# Mutating an antibody Fv against a Helicobacter HP0268 domain-containing protein

Target, an HP0268 domain-containing protein: MELKLAKKELEDEQQTISLKEIQNQVETNGSATFYLDNDNPIKDIQKMRATLDKNLKSVHLNELRYGIDKNSFLYELHIINY

Starting Fv, numbered sequentially along each chain: VH: QVQLVQSGAEVKKPGSSVKVSCKASGGTYNNYILSWVRQAPGQGLEWMGWILLVFGRKNYAQKFQGRVIITADESSNTAYMELNSLKSEDTAVYYCAKEPEYYTGSQYYDTGEDGLIWGQGTMVTVSS VL: DIVLTQTPLSLPVSLGDQASISCRSSQSVEDDDSYLNLHWYLQKPGQSPKLLIYKVSNRDSGVPDRFSGSGSGTDFTLKISRVEAEDLGVYFCSQVYGQNRYTFGAGTKLELK

Backbone model:
Amino acid sequence: MELKLAKKELEDEQQTISLKEIQNQVETNGSATFYLDNDNPIKDIQKMRATLDKNLKSVHLNELRYGIDKNSFLYELHIINY
Amino acid sequence: QVQLVQSGAEVKKPGSSVKVSCKASGGTYNNYILSWVRQAPGQGLEWMGWILLVFGRKNYAQKFQGRVIITADESSNTAYMELNSLKSEDTAVYYCAKEPEYYTGSQYYDTGEDGLIWGQGTMVTVSS
Amino acid sequence: DIVLTQTPLSLPVSLGDQASISCRSSQSVEDDDSYLNLHWYLQKPGQSPKLLIYKVSNRDSGVPDRFSGSGSGTDFTLKISRVEAEDLGVYFCSQVYGQNRYTFGAGTKLELK
């Protein structure tokens, strides 16, 4: 499963991250924070959360809203696996 | 309350670049929108762009696209505005200002409802 | 982009006068109530702008009752019921729209006759 990473500018090339890469970074570092694009389908976000909850100790998923426009948010995924 | 402290005044020659800093302190998060706005002497306010400090997402006003570079150092809560290819009409006071953010669920945020909190300003003078 | 037009650009007054400043938006942004993010700032000489009124009609903390904001659609007004010396300066309206883009009016200088 590939998830869209948040872009820093609209014109940037869309990058993705796999669930395997997320788990590897957390296992290596003990914790990690990821910013995912608002354009990820909610079904994919829910499936990601469910998979990570099974494999990792503390998974926090929030909407980081930075504006009043409905598309002015990012998914913030914060993971602590101690 | 967040406080914004900017770097000191600068005198520049045409064709050069300037980089102004803005340090945010007193907040609980690095997820603020921080805007840059300038004011030429005796003139109005021009919005230049913003950056989301916690991640570095940014947006530029069309007038400044291609000449302005806005960056952030999340570890020091500091944003930077670099303006390239300076001309005499770029002589202005440059302000940073805190943008609101919206909160959904367990995250807290500022909103556009609260308006802007402004730094003290940085005078940039471009002269031969 | 949205353009804000302020009138007048200069407003000479005597202390105790009522003052009225207009801000007109080039577009009405009707969905999501984003046009309601119209704010007023006062910039006193040698100072940075300070928030006065947010969301059309709400006074910021510490702003006296003599200031009031109103308006809807594209037309907005700031009124000062009795001008005091501390009210002199340049008044700016601003609007937030789209992905947190700001626009500002050209300013209205409130000054003594």

All structures and mutation effects were inferred by computation rather than measured.

Design 1. VH p.Phe55Tyr + p.Arg57Trp replaced a phenylalanine nestled among target Ala6, Lys7, Lys8, Tyr35 and Leu74, and an arginine hydrogen-bonded to target Tyr66 and the Lys7 backbone. The mutations made predicted binding worse, so the starting Fv remained the parent sequence. No reliable pose emerged to show why, although tryptophan cannot reproduce arginine's hydrogen bonding.

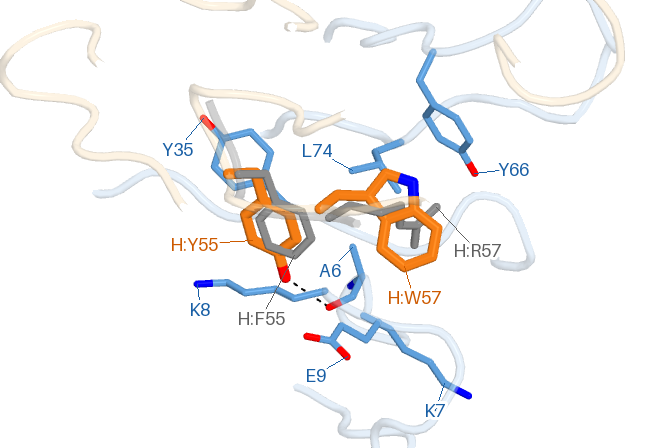
VH p.Phe55Tyr + p.Arg57Trp, with old side chains gray, new ones orange, and target residues including Lys7, Tyr35 and Tyr66 blue. The close-ups each come from a single predicted structure, whose polar contacts are dashed; only those that persist from model to model count as bonds in the text.

Design 2. VH p.Phe55Val + VL p.Asn37Ser shortened that phenylalanine and an asparagine resting on target Ile68. Modelled binding was looser than the parent sequence's. The pose shifted, VL Ser37 only grazed Ile68, and VH Val55 lost target residues 6–8, probably being too short to span the site.

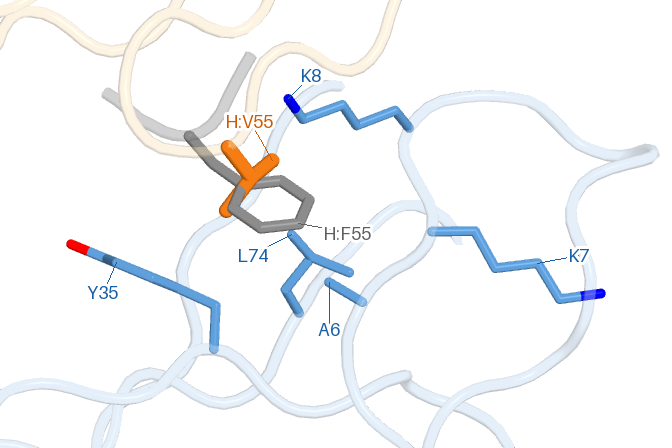
VH p.Phe55Val beside target Ala6, Lys7, Lys8, Tyr35 and Leu74.

Design 3. VH p.Tyr103Arg replaced a tyrosine that brushed target Arg65. It was a predicted gain for binding and was kept. The arginine made no stable contact, but the pose moved and VH Tyr109 took over from VH Tyr102 against Arg65, suggesting an indirect effect.

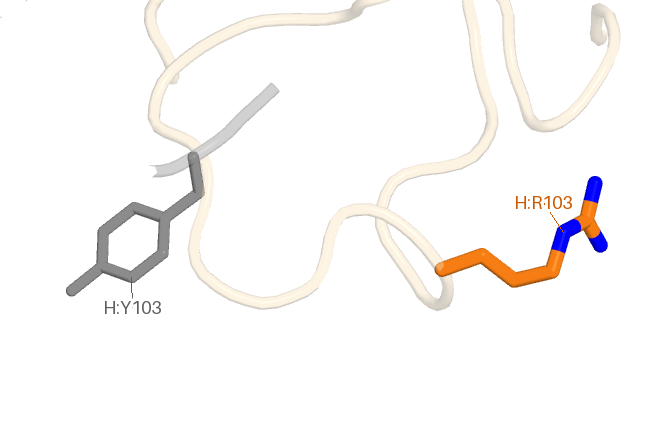
VH p.Tyr103Arg, with the old binder overlaid on the new pose and no target residue nearby.

Design 4. VH p.Asn31Tyr changed a residue that by then had no consistent target contact. The computed interface improved on the parent sequence's, and the mutation was retained. The ring lay against target Leu64, plausibly burying hydrophobic surface, and another pose shift brought VH Tyr102 onto target Arg65, Tyr66 and Gly67.

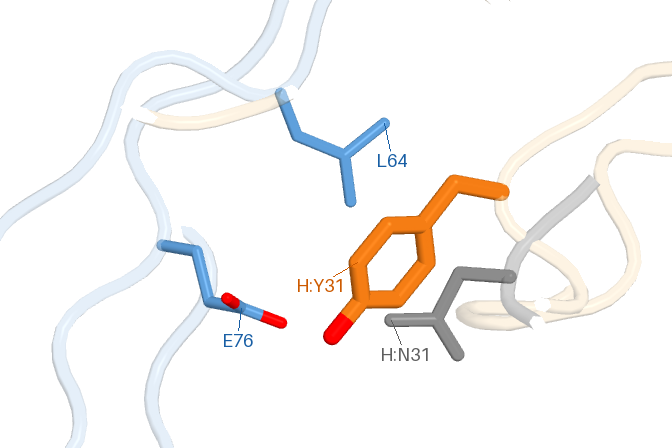
VH p.Asn31Tyr near target Leu64 and Glu76.

Design 5. VH p.Val54Trp + p.Tyr108Lys altered a valine skimming target Tyr35 and Leu64, and a tyrosine that hydrogen-bonded to target Glu63 and leaned on Arg65. The prediction was a worse binder, and both were dropped. VH Trp54 packed more extensively, reaching target Leu74, but VH Lys108 held nothing. Losing the tyrosine's interactions may have outweighed the added packing.

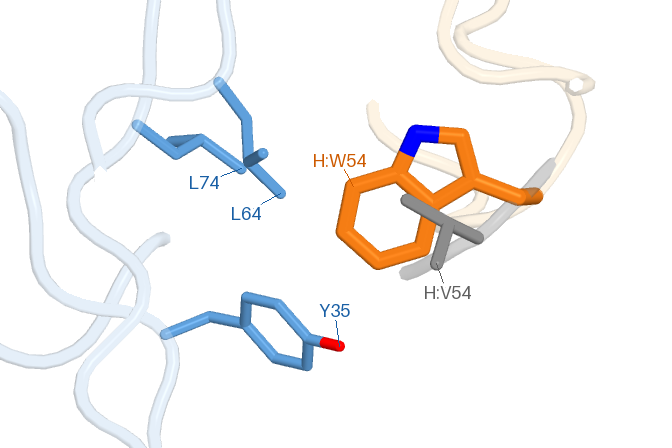
VH p.Val54Trp with target Tyr35, Leu64 and Leu74.

Design 6. VL p.Tyr102Thr exchanged a residue lacking any persistent target contact. The variant was expected to equal the parent sequence in binding and was not adopted. Threonine also made no lasting contact, which probably explained the tie.

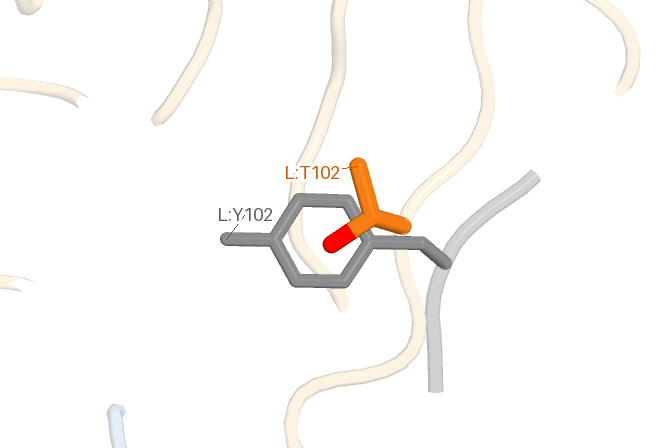
VL p.Tyr102Thr, with no target residue close enough to show.

Design 7. VH p.Tyr31Arg + VL p.Gly98Lys replaced the ring on target Leu64 and a glycine grazing target Asp69 and Ser72. Together they made predicted binding better and entered the parent sequence. VH Arg31 kept the Leu64 contact and formed a salt bridge with target Glu76. VL Lys98 settled against Asp69, which also gained a hydrogen bond from the VL Gln99 backbone. Both mutations put positive charge beside acidic residues, so either could have helped.

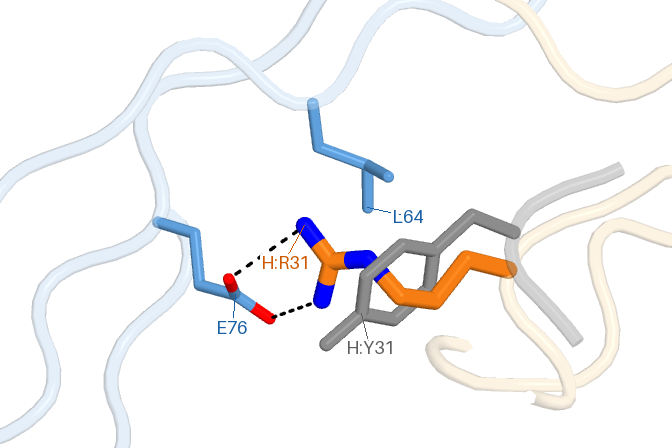
VH p.Tyr31Arg beside target Leu64 and Glu76.

Design 8. VH p.Tyr102Arg + VL p.Gln99Arg changed a tyrosine lying along target residues 65–68 and the glutamine bonded to target Asp69. Predicted binding was about indistinguishable from that of the parent sequence, which stayed. VH Arg102 retained only target Arg65 and Tyr66, and the Asp69 bond disappeared. VL Asn37, Val96 and Asn100 gained contacts with target Ile68, perhaps compensating.

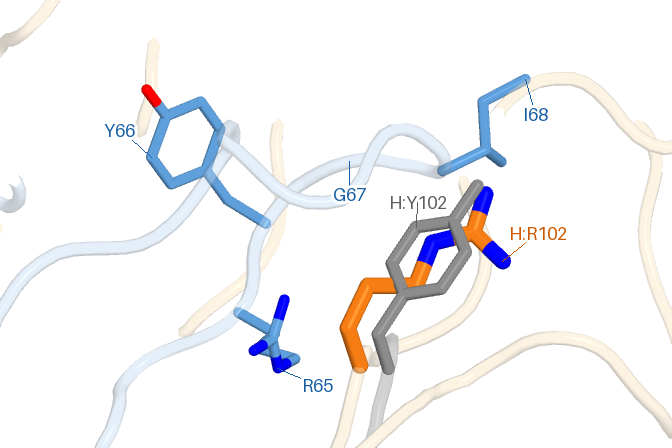
VH p.Tyr102Arg alongside target Arg65, Tyr66, Gly67 and Ile68.

Design 9. VH p.Arg31Tyr + p.Val54Asn exchanged the arginine paired with target Glu76 and the valine near target Tyr35 and Leu64. This was a large predicted loss for binding and was discarded. VH Tyr31 touched Leu64 and hydrogen-bonded to Tyr35, but the salt bridge was gone, and VH Asn54 found no stable partner. The missing charge and the polar side chain beside a hydrophobic patch may both have contributed.

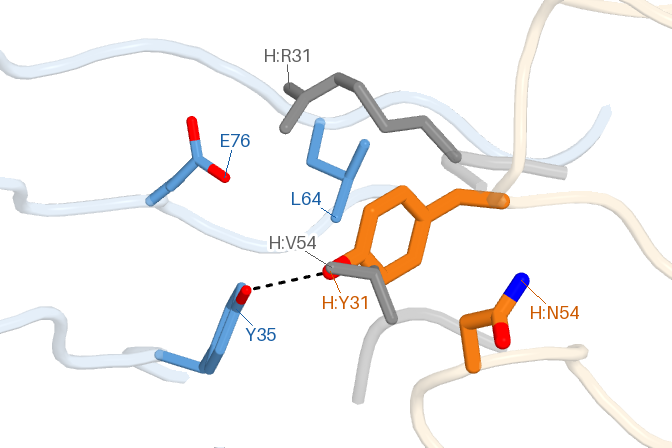
VH p.Arg31Tyr + p.Val54Asn with target Tyr35, Leu64 and Glu76.

Design 10. VH p.Tyr102Gln + VL p.Asn37Ser replaced the tyrosine along target residues 65–68 and an asparagine just reaching Ile68. The modelled interface was about as good as the parent sequence's, and neither mutation was kept. VH Gln102 lost steady contact, while VL Val96 and Asn100 engaged target Ile68, again possibly compensating. Tolerance of VL Ser37 here hinted that VH Val55 had caused the loss in design 2.

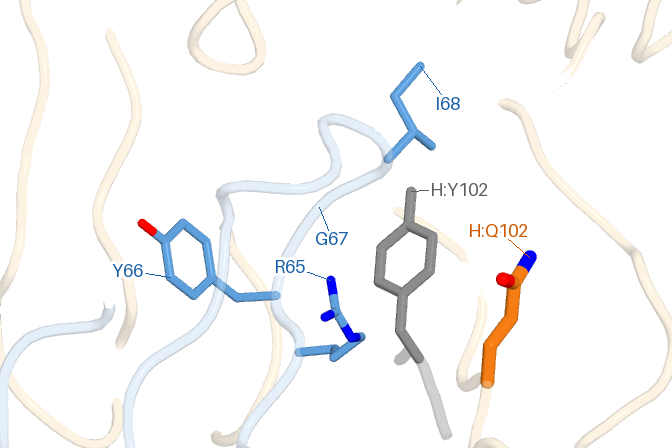
VH p.Tyr102Gln near target Arg65, Tyr66, Gly67 and Ile68.

Design 11. VH p.Lys58Arg + VL p.Asp33Tyr changed a lysine that touched target Glu9 and shared a backbone hydrogen bond with target Lys8, and an aspartate close to target Asp69. The result was a better predicted binder, which was carried forward. VH Arg58 preserved those contacts and added a salt bridge to Glu9. VL Tyr33 and Asp32 met target Lys70, although Asp32 now approached the like-charged Asp69. Charge pairing, extra packing or both could have explained the gain.

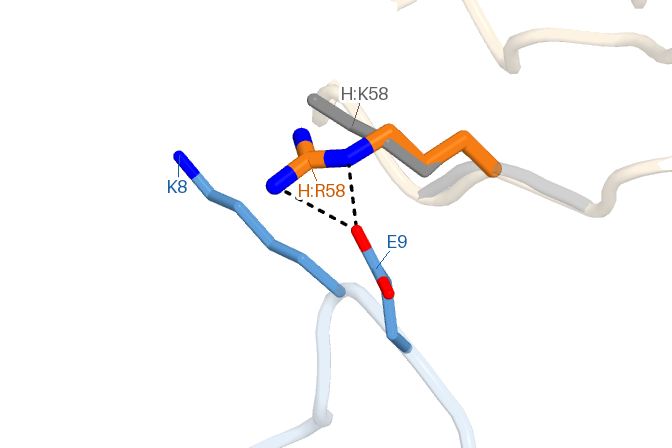
VH p.Lys58Arg beside target Lys8 and Glu9.

Design 12. VH p.Leu52Trp + p.Ser106Gln enlarged a leucine against target Leu64 and Tyr66, and a serine brushing target Arg65. The variant was expected to fall short of the parent sequence in binding and was set aside. VH Trp52 added target Leu74 to its contacts, while VH Gln106 had no steady partner. These changes did not clearly explain the loss.

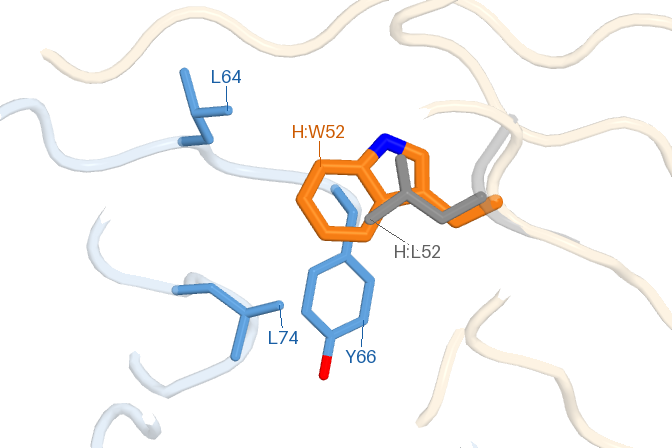
VH p.Leu52Trp with target Leu64, Tyr66 and Leu74.

Design 13. VH p.Ile33Val + p.Trp50Phe trimmed two residues touching target Tyr66. They made little difference to predicted binding, and the parent sequence stood. Both still reached Tyr66, suggesting that smaller hydrophobic groups sufficed, although VH Arg57 lost a salt bridge to target Asp37.

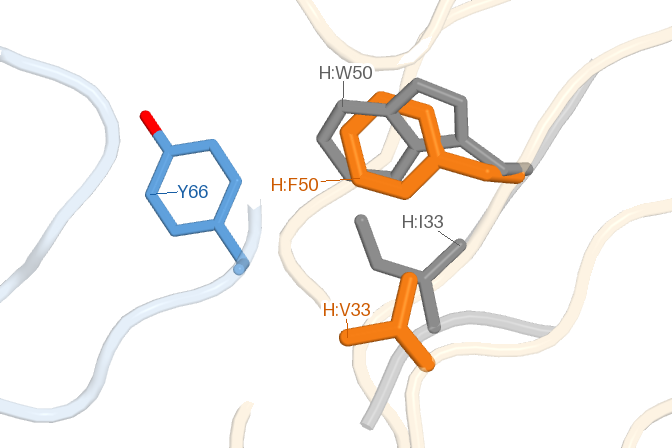
VH p.Ile33Val + p.Trp50Phe beside target Tyr66.

Design 14. VH p.Leu52Val + p.Val54Pro replaced the leucine on target Leu64 and Tyr66, and the valine skirting target Tyr35 and Leu64. Computed binding was looser than the parent sequence's, and the pair was dropped. Local packing persisted, but VH Arg57 lost its bridge to target Asp37, and VL Asn100 its hydrogen bond to target Ile68. Proline's constrained backbone may have distorted CDR-H2, though it was not tested alone.

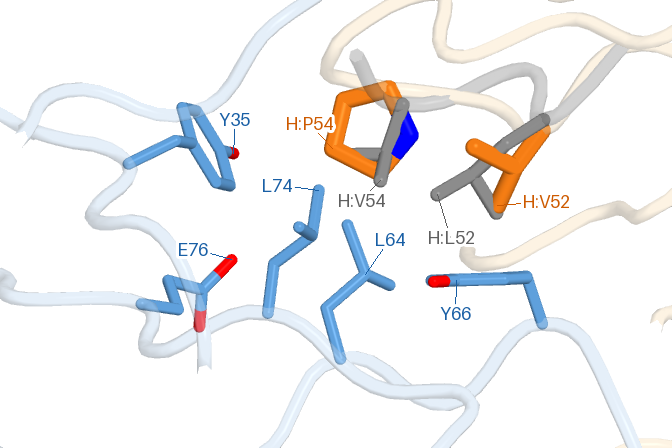
VH p.Leu52Val + p.Val54Pro near target Tyr35, Leu64 and Tyr66.

Design 15. VH p.Gly112Ala added a methyl group at a position without regular target contact. It was predicted to be binding-neutral and was not retained. Alanine likewise made no stable contact, presumably leaving the interface undisturbed.

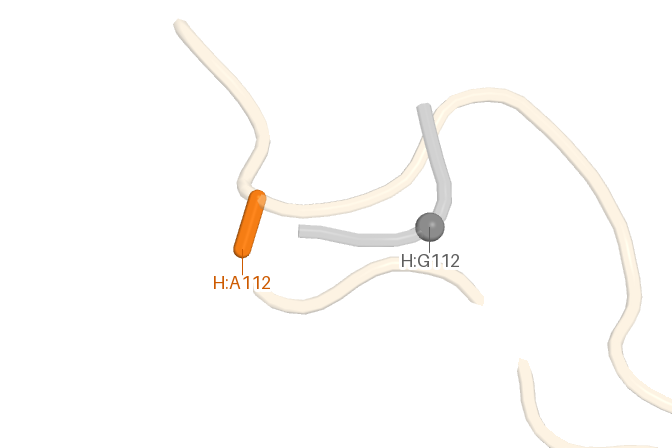
VH p.Gly112Ala, with the old binder superimposed on the new pose and no target residue nearby.

Design 11 was the best overall, with a confidently modelled interface and far better predicted binding than the start. It carried VH p.Asn31Arg + p.Lys58Arg + p.Tyr103Arg and VL p.Asp33Tyr + p.Gly98Lys.

Final sequence: VH: QVQLVQSGAEVKKPGSSVKVSCKASGGTYNRYILSWVRQAPGQGLEWMGWILLVFGRRNYAQKFQGRVIITADESSNTAYMELNSLKSEDTAVYYCAKEPEYRTGSQYYDTGEDGLIWGQGTMVTVSS VL: DIVLTQTPLSLPVSLGDQASISCRSSQSVEDDYSYLNLHWYLQKPGQSPKLLIYKVSNRDSGVPDRFSGSGSGTDFTLKISRVEAEDLGVYFCSQVYKQNRYTFGAGTKLELK

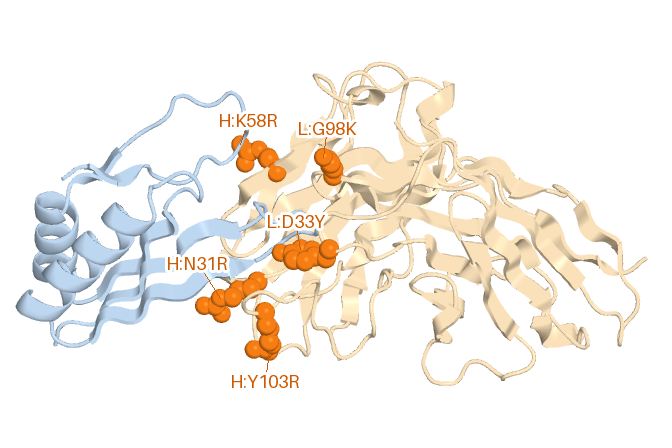
The final complex, with the target pale blue, the binder pale orange and the mutated side chains as orange spheres.

The predictions favored a hydrophobic center with complementary charges around it. VH Phe55 spanned target residues 6–8, Tyr35 and Leu74, while VH Ile33, Trp50 and Leu52 met target Tyr66. Arginines at VH 31, 57 and 58 paired with target Glu76, Asp37 and Glu9, respectively. Favored designs also placed VL Lys98 by target Asp69 and VL Tyr33 by target Lys70, though neither mutation was isolated. VH Arg103 apparently helped indirectly, whereas VH Tyr102 seemed replaceable despite its broad contact.

The predictions argued against giving up VH Arg31 or disturbing VH Leu52, Val54, Phe55, Arg57 and Tyr108, although all those losses came from paired mutations. Extra bulk was no shortcut: designs with tryptophan at VH 52 or 54 touched more target residues there, yet had weaker predicted binding.